Biochemist: The target is a bacterial SRPBCC family protein.

Target sequence: MDDGYAHIASAQVRCGADEAFAYLTSLERMAAWNLNMSEIEIVENALARGVVTQTGTTVWVQVQADASTHTIHFFVGGFQDQLVPRIMIRVVSGECLGTTSEQCVVSMMAWRLESMDDERWCGLIAAHEHEILQIKTLLE

Starting minibinder: MRRLTVWGRGSLKKLAKNLRKLVPKSRKPEEMRELAEYVEEVLESGDGDAVREILRRLREIVS

Predicted structure:
């Protein structure tokens, strides 16, 4: 759903929430499903550098994960000291949703920067829509 | 100027690469392989309208 300010892409994944959360927190595994960031190089614990796939410009990503809510914030920006938390993944156990603990729902959220024109924003949205389906395949 | 209206060539190239790696893990590996091949054809033709069809097929394959 896209309202011009934020976008969410979700999928049901037939694995437990703890497993999905651990996988999605891992920067080492991010290259297997991420479409927006290329040439990913892990610089230190929870911090990666690479390039924006569409533009080739430098991008940094720092992961801040909260296991108690299965929430993963990605702090993103062009400079290591100016990262903002505008991408998020949350995992919700099927047990919390009235199904079973053997499945979960994974949701990926993005908040639009004012500086993003429609082309850049629509490209990001499309990437997330494909990424969530790749994540589903990888985890099942 | 390319006619890939939603995505640029780089994103589609990375998607094709990712999908080919997903084939052995897919519940529908033949359909996943065919989709990866289609994405590669889209790269060559520059058809920018194909991104929505790629998403539709991927969603069906993984559901």
């Amino acid at each position: 759903m896209d309202d011009g300010y934020a976008h969410i892409a979700s999928a049901q994944v037939r694995c437990g929430a703890d497993e999905a959360f651990a996988y999605l927190t891992s920067l080492e595994r991010m290259a297997a499903w991420n479409l927006n960031m290329s040439e990913i190089e892990i610089v230190e614990n929870a911090l990666a550098r690479g390039v924006v796939t569409q533009t080739g410009t430098t991008v940094w990503v720092q992961v801040q994960a909260d296991a108690s809510t299965h929430t993963i914030h990605f702090f993103v920006g062009g400079f290591q000291d100016q990262l903002v938390p505008r991408i998020m993944i949350r995992v919700v156990s099927g047990e919390c949703l009235g199904t079973t603990s053997e499945q979960c729902v994974v949701s990926m959220m993005a908040w639009r920067l004012e500086s993003m024109d429609d082309e850049r924003w629509c490209g990001l949205i499309a990437a997330h829509e494909h990424e969530i389906l790749q994540i589903k395949t990888l985890l099942e | 100027m390319r006619r890939l209206t939603v995505w640029g060539r780089g994103s589609l190239k990375k998607l094709a690469k990712n999908l080919r790696k997903l084939v052995p893990k897919s519940r529908k590996p033949e359909e996943m392989r065919e989709l990866a091949e289609y994405v590669e054809e889209v790269l060559e033709s520059g058809d920018g309208d194909a991104v929505r069809e790629i998403l539709r097929r991927l969603r069906e394959i993984v559901s």

All structures and binding outcomes here are computed, not measured.

Binder L58 rests against target H130 and L133. Is L58F predicted to make the binder less effective?

Structural biologist: No, more effective, so it becomes the incumbent, the design that further mutations build on. F58 packs against target L133 and Q134, and the ring probably covers this helical surface better. Contacts also shift around binder T5, W7 and K14, so the gain may not be purely local.

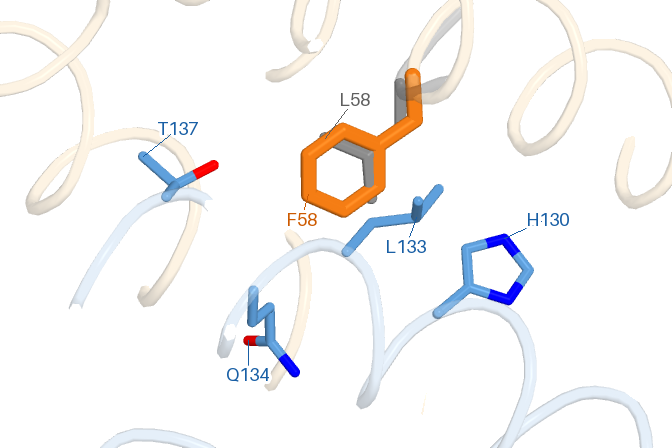
L58F beside target H130, L133, Q134 and T137, with the old side chain gray, the new one orange and target residues blue. In every panel, a dashed line is a polar contact in that particular model; the text counts only contacts that most of the models share.

Biochemist: Binder G8 has no steady contact, while V62 touches target L133 and K136. Is G8L+V62F expected to increase affinity?

Structural biologist: No, a large decrease is expected, with no reliable placement of the binder. Either larger side chain might crowd its surroundings, but their effects can't be separated.

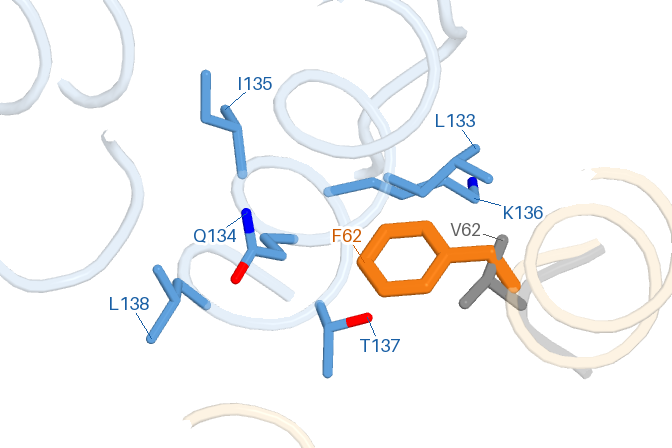
V62F overlaid on the incumbent's pose, near target L133, K136 and T137.

Biochemist: Neither G8 in the binder's first helix nor E41 in its second steadily touches the target. Estimate whether G8E+E41R improves, impairs or maintains binding.

Structural biologist: It likely improves binding, and both mutations join L58F in the incumbent. Neither new residue makes a steady contact. Binder W7 gains packing with target E119 and binder N18 loses packing with target Q134, which doesn't clearly explain the gain.

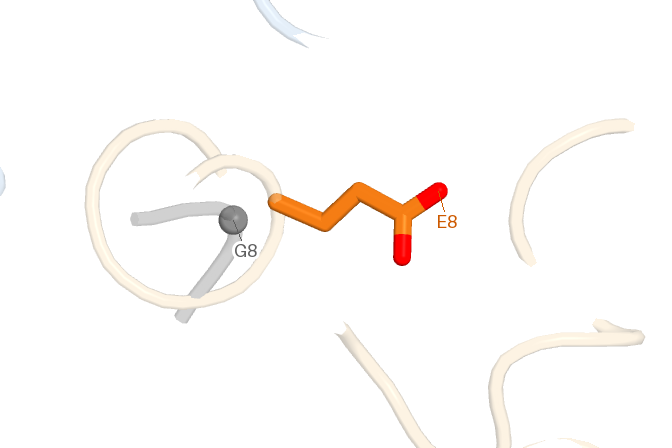
G8E, with no target residue near enough to draw.

Biochemist: Binder L15, in the first helix, meets target L35, H130 and Q134. Does the L15F variant still hold on as well?

Structural biologist: Yes, about as well in the prediction. The ring touches the same residues, so its extra bulk seems tolerated but unrewarded. The incumbent keeps L15.

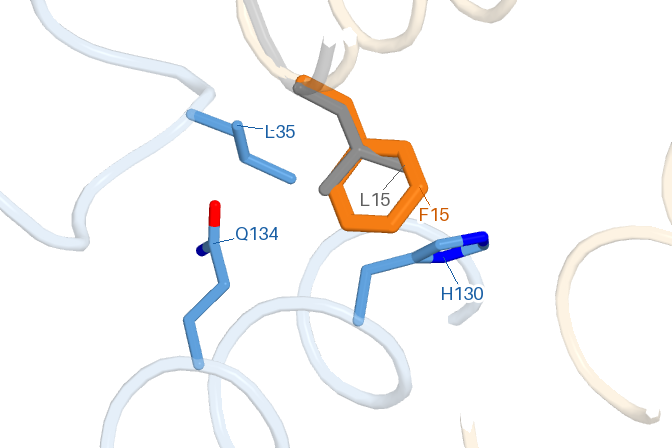
L15F beside target L35, H130 and Q134.

Biochemist: In the incumbent, F58 lies against target H130, L133 and Q134. Does F58M render the binder less effective?

Structural biologist: No, it's predicted to be about equally effective. Methionine loses target H130 but keeps L133 and Q134, suggesting that a long, flexible hydrophobic chain can stand in for the ring. F58 stays.

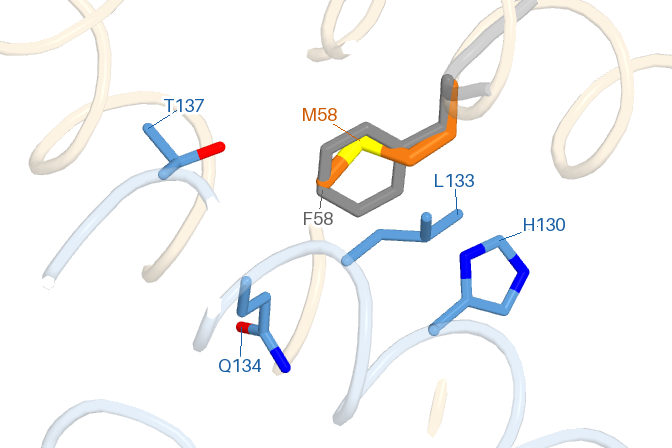
F58M beside target H130, L133, Q134 and T137.

Biochemist: R59, in the binder's third helix, forms a salt bridge with target E129 and leans on L133. Is R59F expected to increase affinity?

Structural biologist: No, a large decrease is expected, and no convincing complex emerges. Phenylalanine offers packing but can't pair with a carboxylate, so losing the salt bridge is a plausible cause.

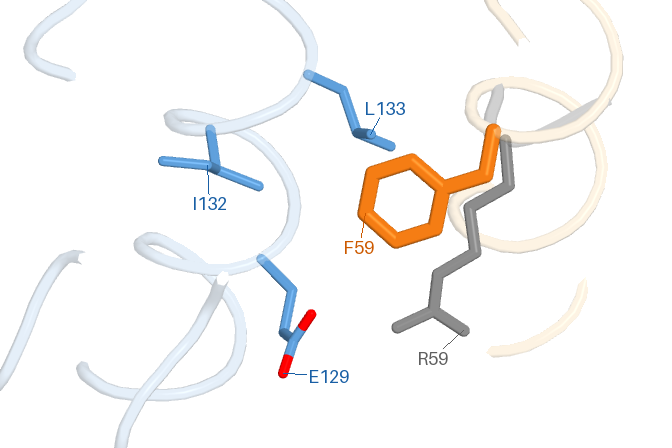
R59F overlaid on the incumbent's pose, near target E129, I132 and L133.

Biochemist: Binder E31, in the second helix, has no steady partner on the target. What is your estimate for E31K?

Structural biologist: It likely maintains binding and isn't adopted. Lysine finds no partner either, which may be why the charge reversal matters little, although binder V62 loses contact with target L133.

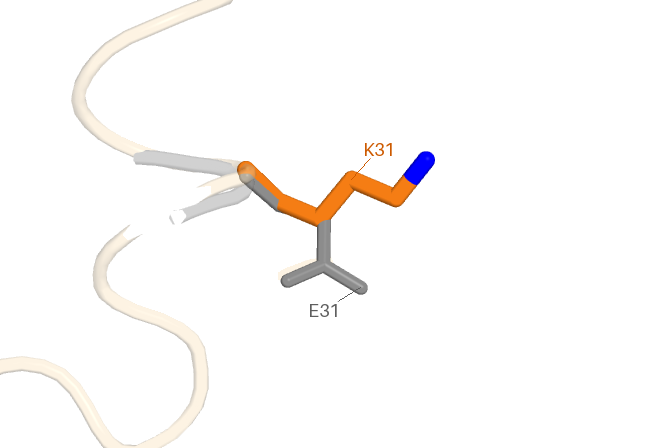
E31K, with no target residue within drawing range.

Biochemist: In the binder's loops, T5 touches target E119, and R27 sits near the like charge of target R14. Does T5S+R27K hold on as well as the incumbent?

Structural biologist: Yes, the modelled hold is about the same, and the incumbent stands. Serine still touches target E119, and lysine still puts a positive charge near target R14, so the chemistry seems little changed. Binder V62 loses its backbone hydrogen bond to that arginine at no evident cost.

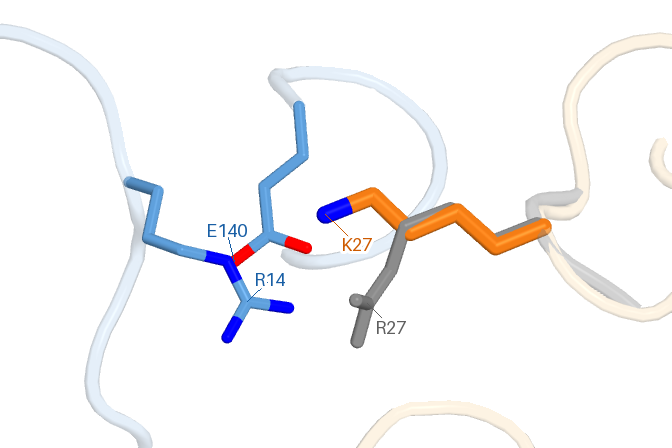
R27K beside target R14 and E140.

Biochemist: Binder S11, in the first helix, hydrogen-bonds to target N36 and Q54. Does S11F make the binder less effective?

Structural biologist: No, about equally effective by prediction. The ring gives up those bonds and settles against target L35, A126, A127 and H130. New packing probably offsets the lost polar contacts. S11 remains.

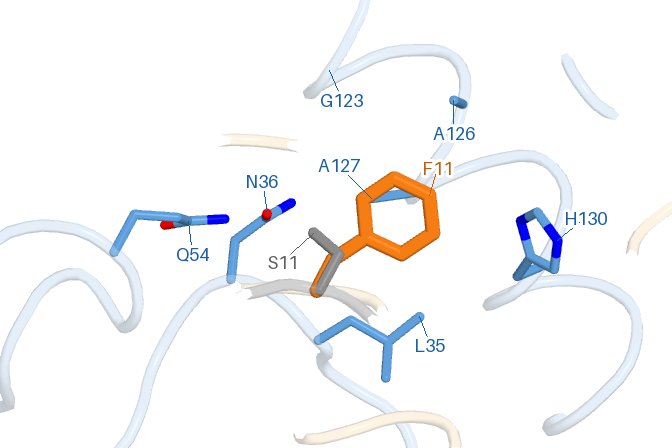
S11F among target L35, N36, Q54, A126, A127 and H130.

Biochemist: Along the binder's third helix, L55 touches target E129 and H130, while R59 pairs with target E129 and touches L133. Should L55M+R59M increase affinity?

Structural biologist: No, a steep drop is expected, and the binder has no dependable docked position. Removing the positive charge again looks costly, as with R59F, but L55M may contribute too.

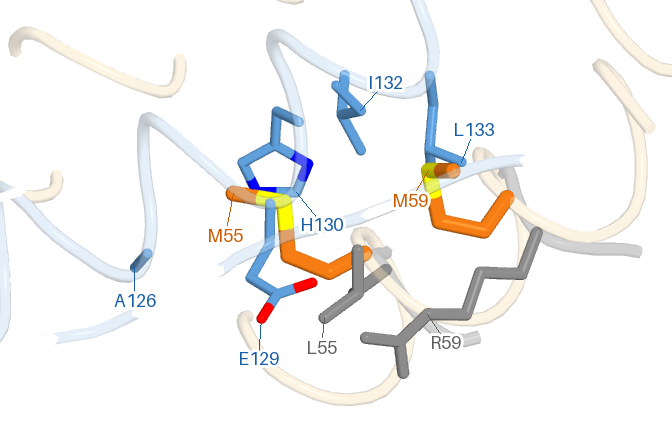
L55M+R59M overlaid on the incumbent's pose, near target E129, H130 and L133.

Biochemist: Binder L12 only grazes target H130, and binder R27 lies near target R14. Would L12P+R27N improve, impair or maintain binding?

Structural biologist: It likely impairs binding severely, leaving the bound arrangement uncertain. Proline lacks the backbone amide hydrogen that a helix uses, so it may disrupt the binder's first helix, though this pair doesn't isolate it.

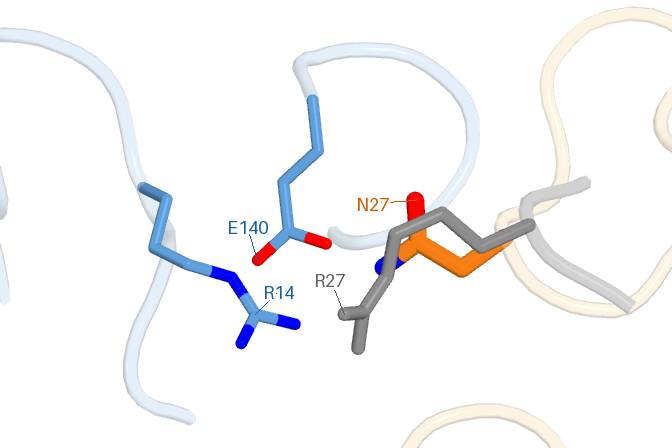
R27N overlaid on the incumbent's pose, near target R14 and E140.

Biochemist: Binder I54 brushes target H130, and binder F58 covers target H130, L133 and Q134. Does I54A+F58R still hold on as well?

Structural biologist: No, it's predicted to hold far less well, without a trustworthy pose. Arginine brings charge to a spot that suits phenylalanine and methionine, and alanine may weaken the binder's own packing. Either could be responsible.

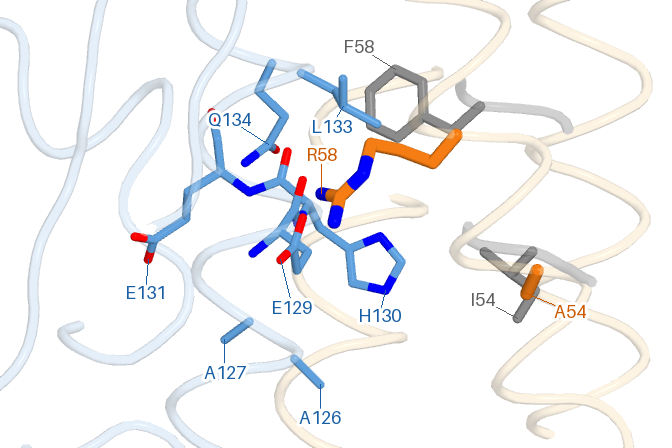
I54A+F58R overlaid on the incumbent's pose, near target H130, L133 and Q134.

Biochemist: Binder V6 lightly touches target Q54, and binder R27 neighbours target R14. Does V6T+R27Q render the binder less effective?

Structural biologist: No, computed binding is about equal, so neither mutation is kept. Threonine still skims target Q54, while glutamine has no steady contact. The like-charge pairing disappears, as does binder V62's backbone bond to target R14. Relieving that repulsion apparently brings no net benefit here.

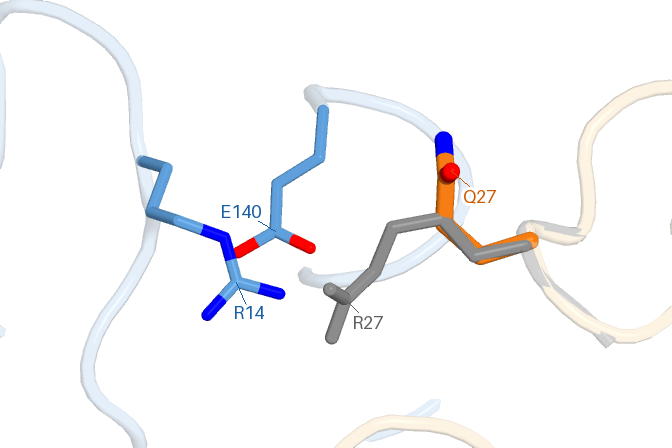
R27Q beside target R14 and E140.

Biochemist: Binder S26, in a loop, and M32, in the second helix, both just reach target T137. Is S26V+M32K expected to raise affinity?

Structural biologist: No, a large fall is expected, and the binder can't be placed with confidence. Such slight contacts don't explain it. One or both residues may help maintain the binder's own shape.

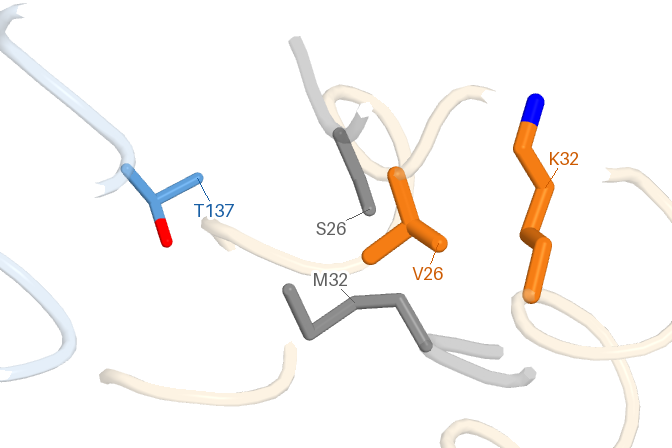
S26V+M32K overlaid on the incumbent's pose, near target T137.

Biochemist: Binder L22, in the first helix, nestles against target Q134, T137 and L138, and binder R59 engages target E129 and L133. Estimate the effect of L22N+R59M.

Structural biologist: It likely impairs binding greatly. N22 keeps only target T137, and M59 keeps target L133 without the salt bridge. Binder L15 also loses target L35, and binder K25 loses target L138. Reduced hydrophobic packing and the missing charge pair could both matter.

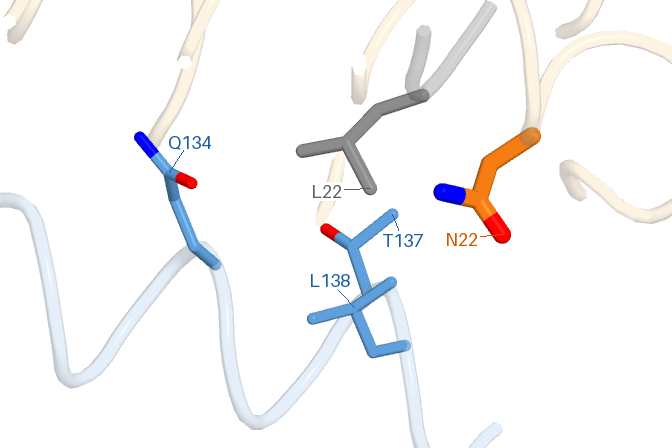
L22N beside target Q134, T137 and L138.

Biochemist: Binder W7 spreads over target Q54, T55, E119 and R120, and its backbone hydrogen-bonds to that glutamine. Does the W7S variant hold on as well?

Structural biologist: No, it's predicted to hold less well. Serine retains only packing with target Q54, and the hydrogen bond is gone. It is probably too small to span the target's loop and helix as tryptophan does.

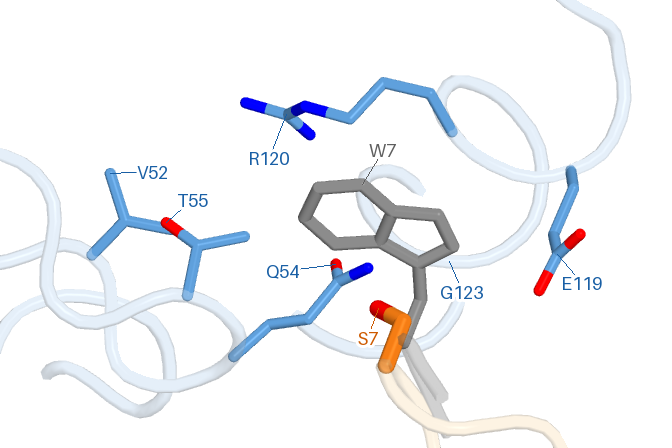
W7S among target Q54, T55, E119 and R120.

Biochemist: Binder V6 grazes target Q54, and binder K25 rests on target L138. Does V6I+K25E make the binder less effective?

Structural biologist: No, it's modelled as about equally effective, and the incumbent stays. I6 still grazes target Q54, E25 only brushes target T137, and binder N18 loses its hydrogen bond to the backbone of target A32. The lysine's packing appears dispensable.

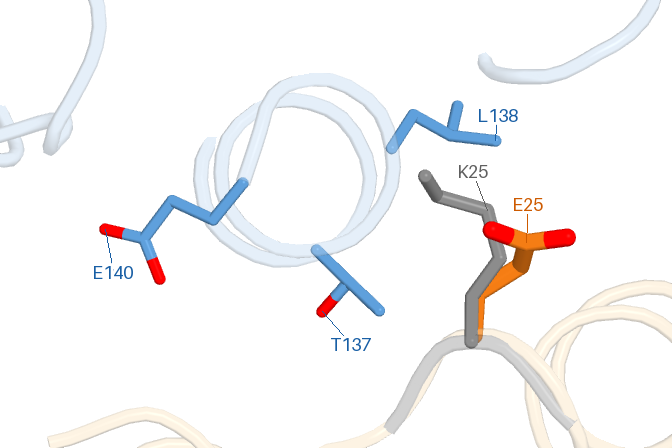
K25E beside target T137, L138 and E140.

Biochemist: Which design comes out best overall?

Structural biologist: The one carrying G8E+E41R+L58F. It is predicted to bind far better than the starting design, with a confidently modelled interface.

Final sequence: MRRLTVWERGSLKKLAKNLRKLVPKSRKPEEMRELAEYVERVLESGDGDAVREILRRFREIVS

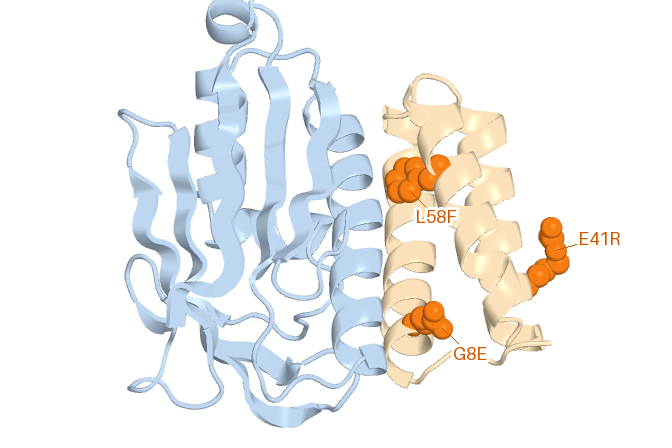
The final complex, with the target pale blue, the binder pale orange and the side chains changed by G8E+E41R+L58F as orange spheres.

Biochemist: What does this target want from a binder?

Structural biologist: The predictions favor hydrophobic packing along the target helix from E129 to L138, supplied by binder L15, L22, L55, F58 and V62. At binder position 58, phenylalanine beats leucine and methionine does about as well as phenylalanine, while position 15 accepts leucine or phenylalanine. They also favor arginine at binder position 59, opposite target E129, and a broad ring at position 7.

Binder K14 and N18 add hydrogen bonds to the target's backbone around A32 to M37, though neither is varied. Binder position 11 can supply either hydrogen bonds or aromatic packing, and G8E+E41R helps as a pair for unclear reasons.

The clearest things to avoid in the binder are trading R59 for a hydrophobic residue and shrinking W7. Paired mutations also argue, less certainly, against proline in the first helix, polar or charged replacements at L22, M32 and F58, and enlarging G8 and V62 together with hydrophobic side chains.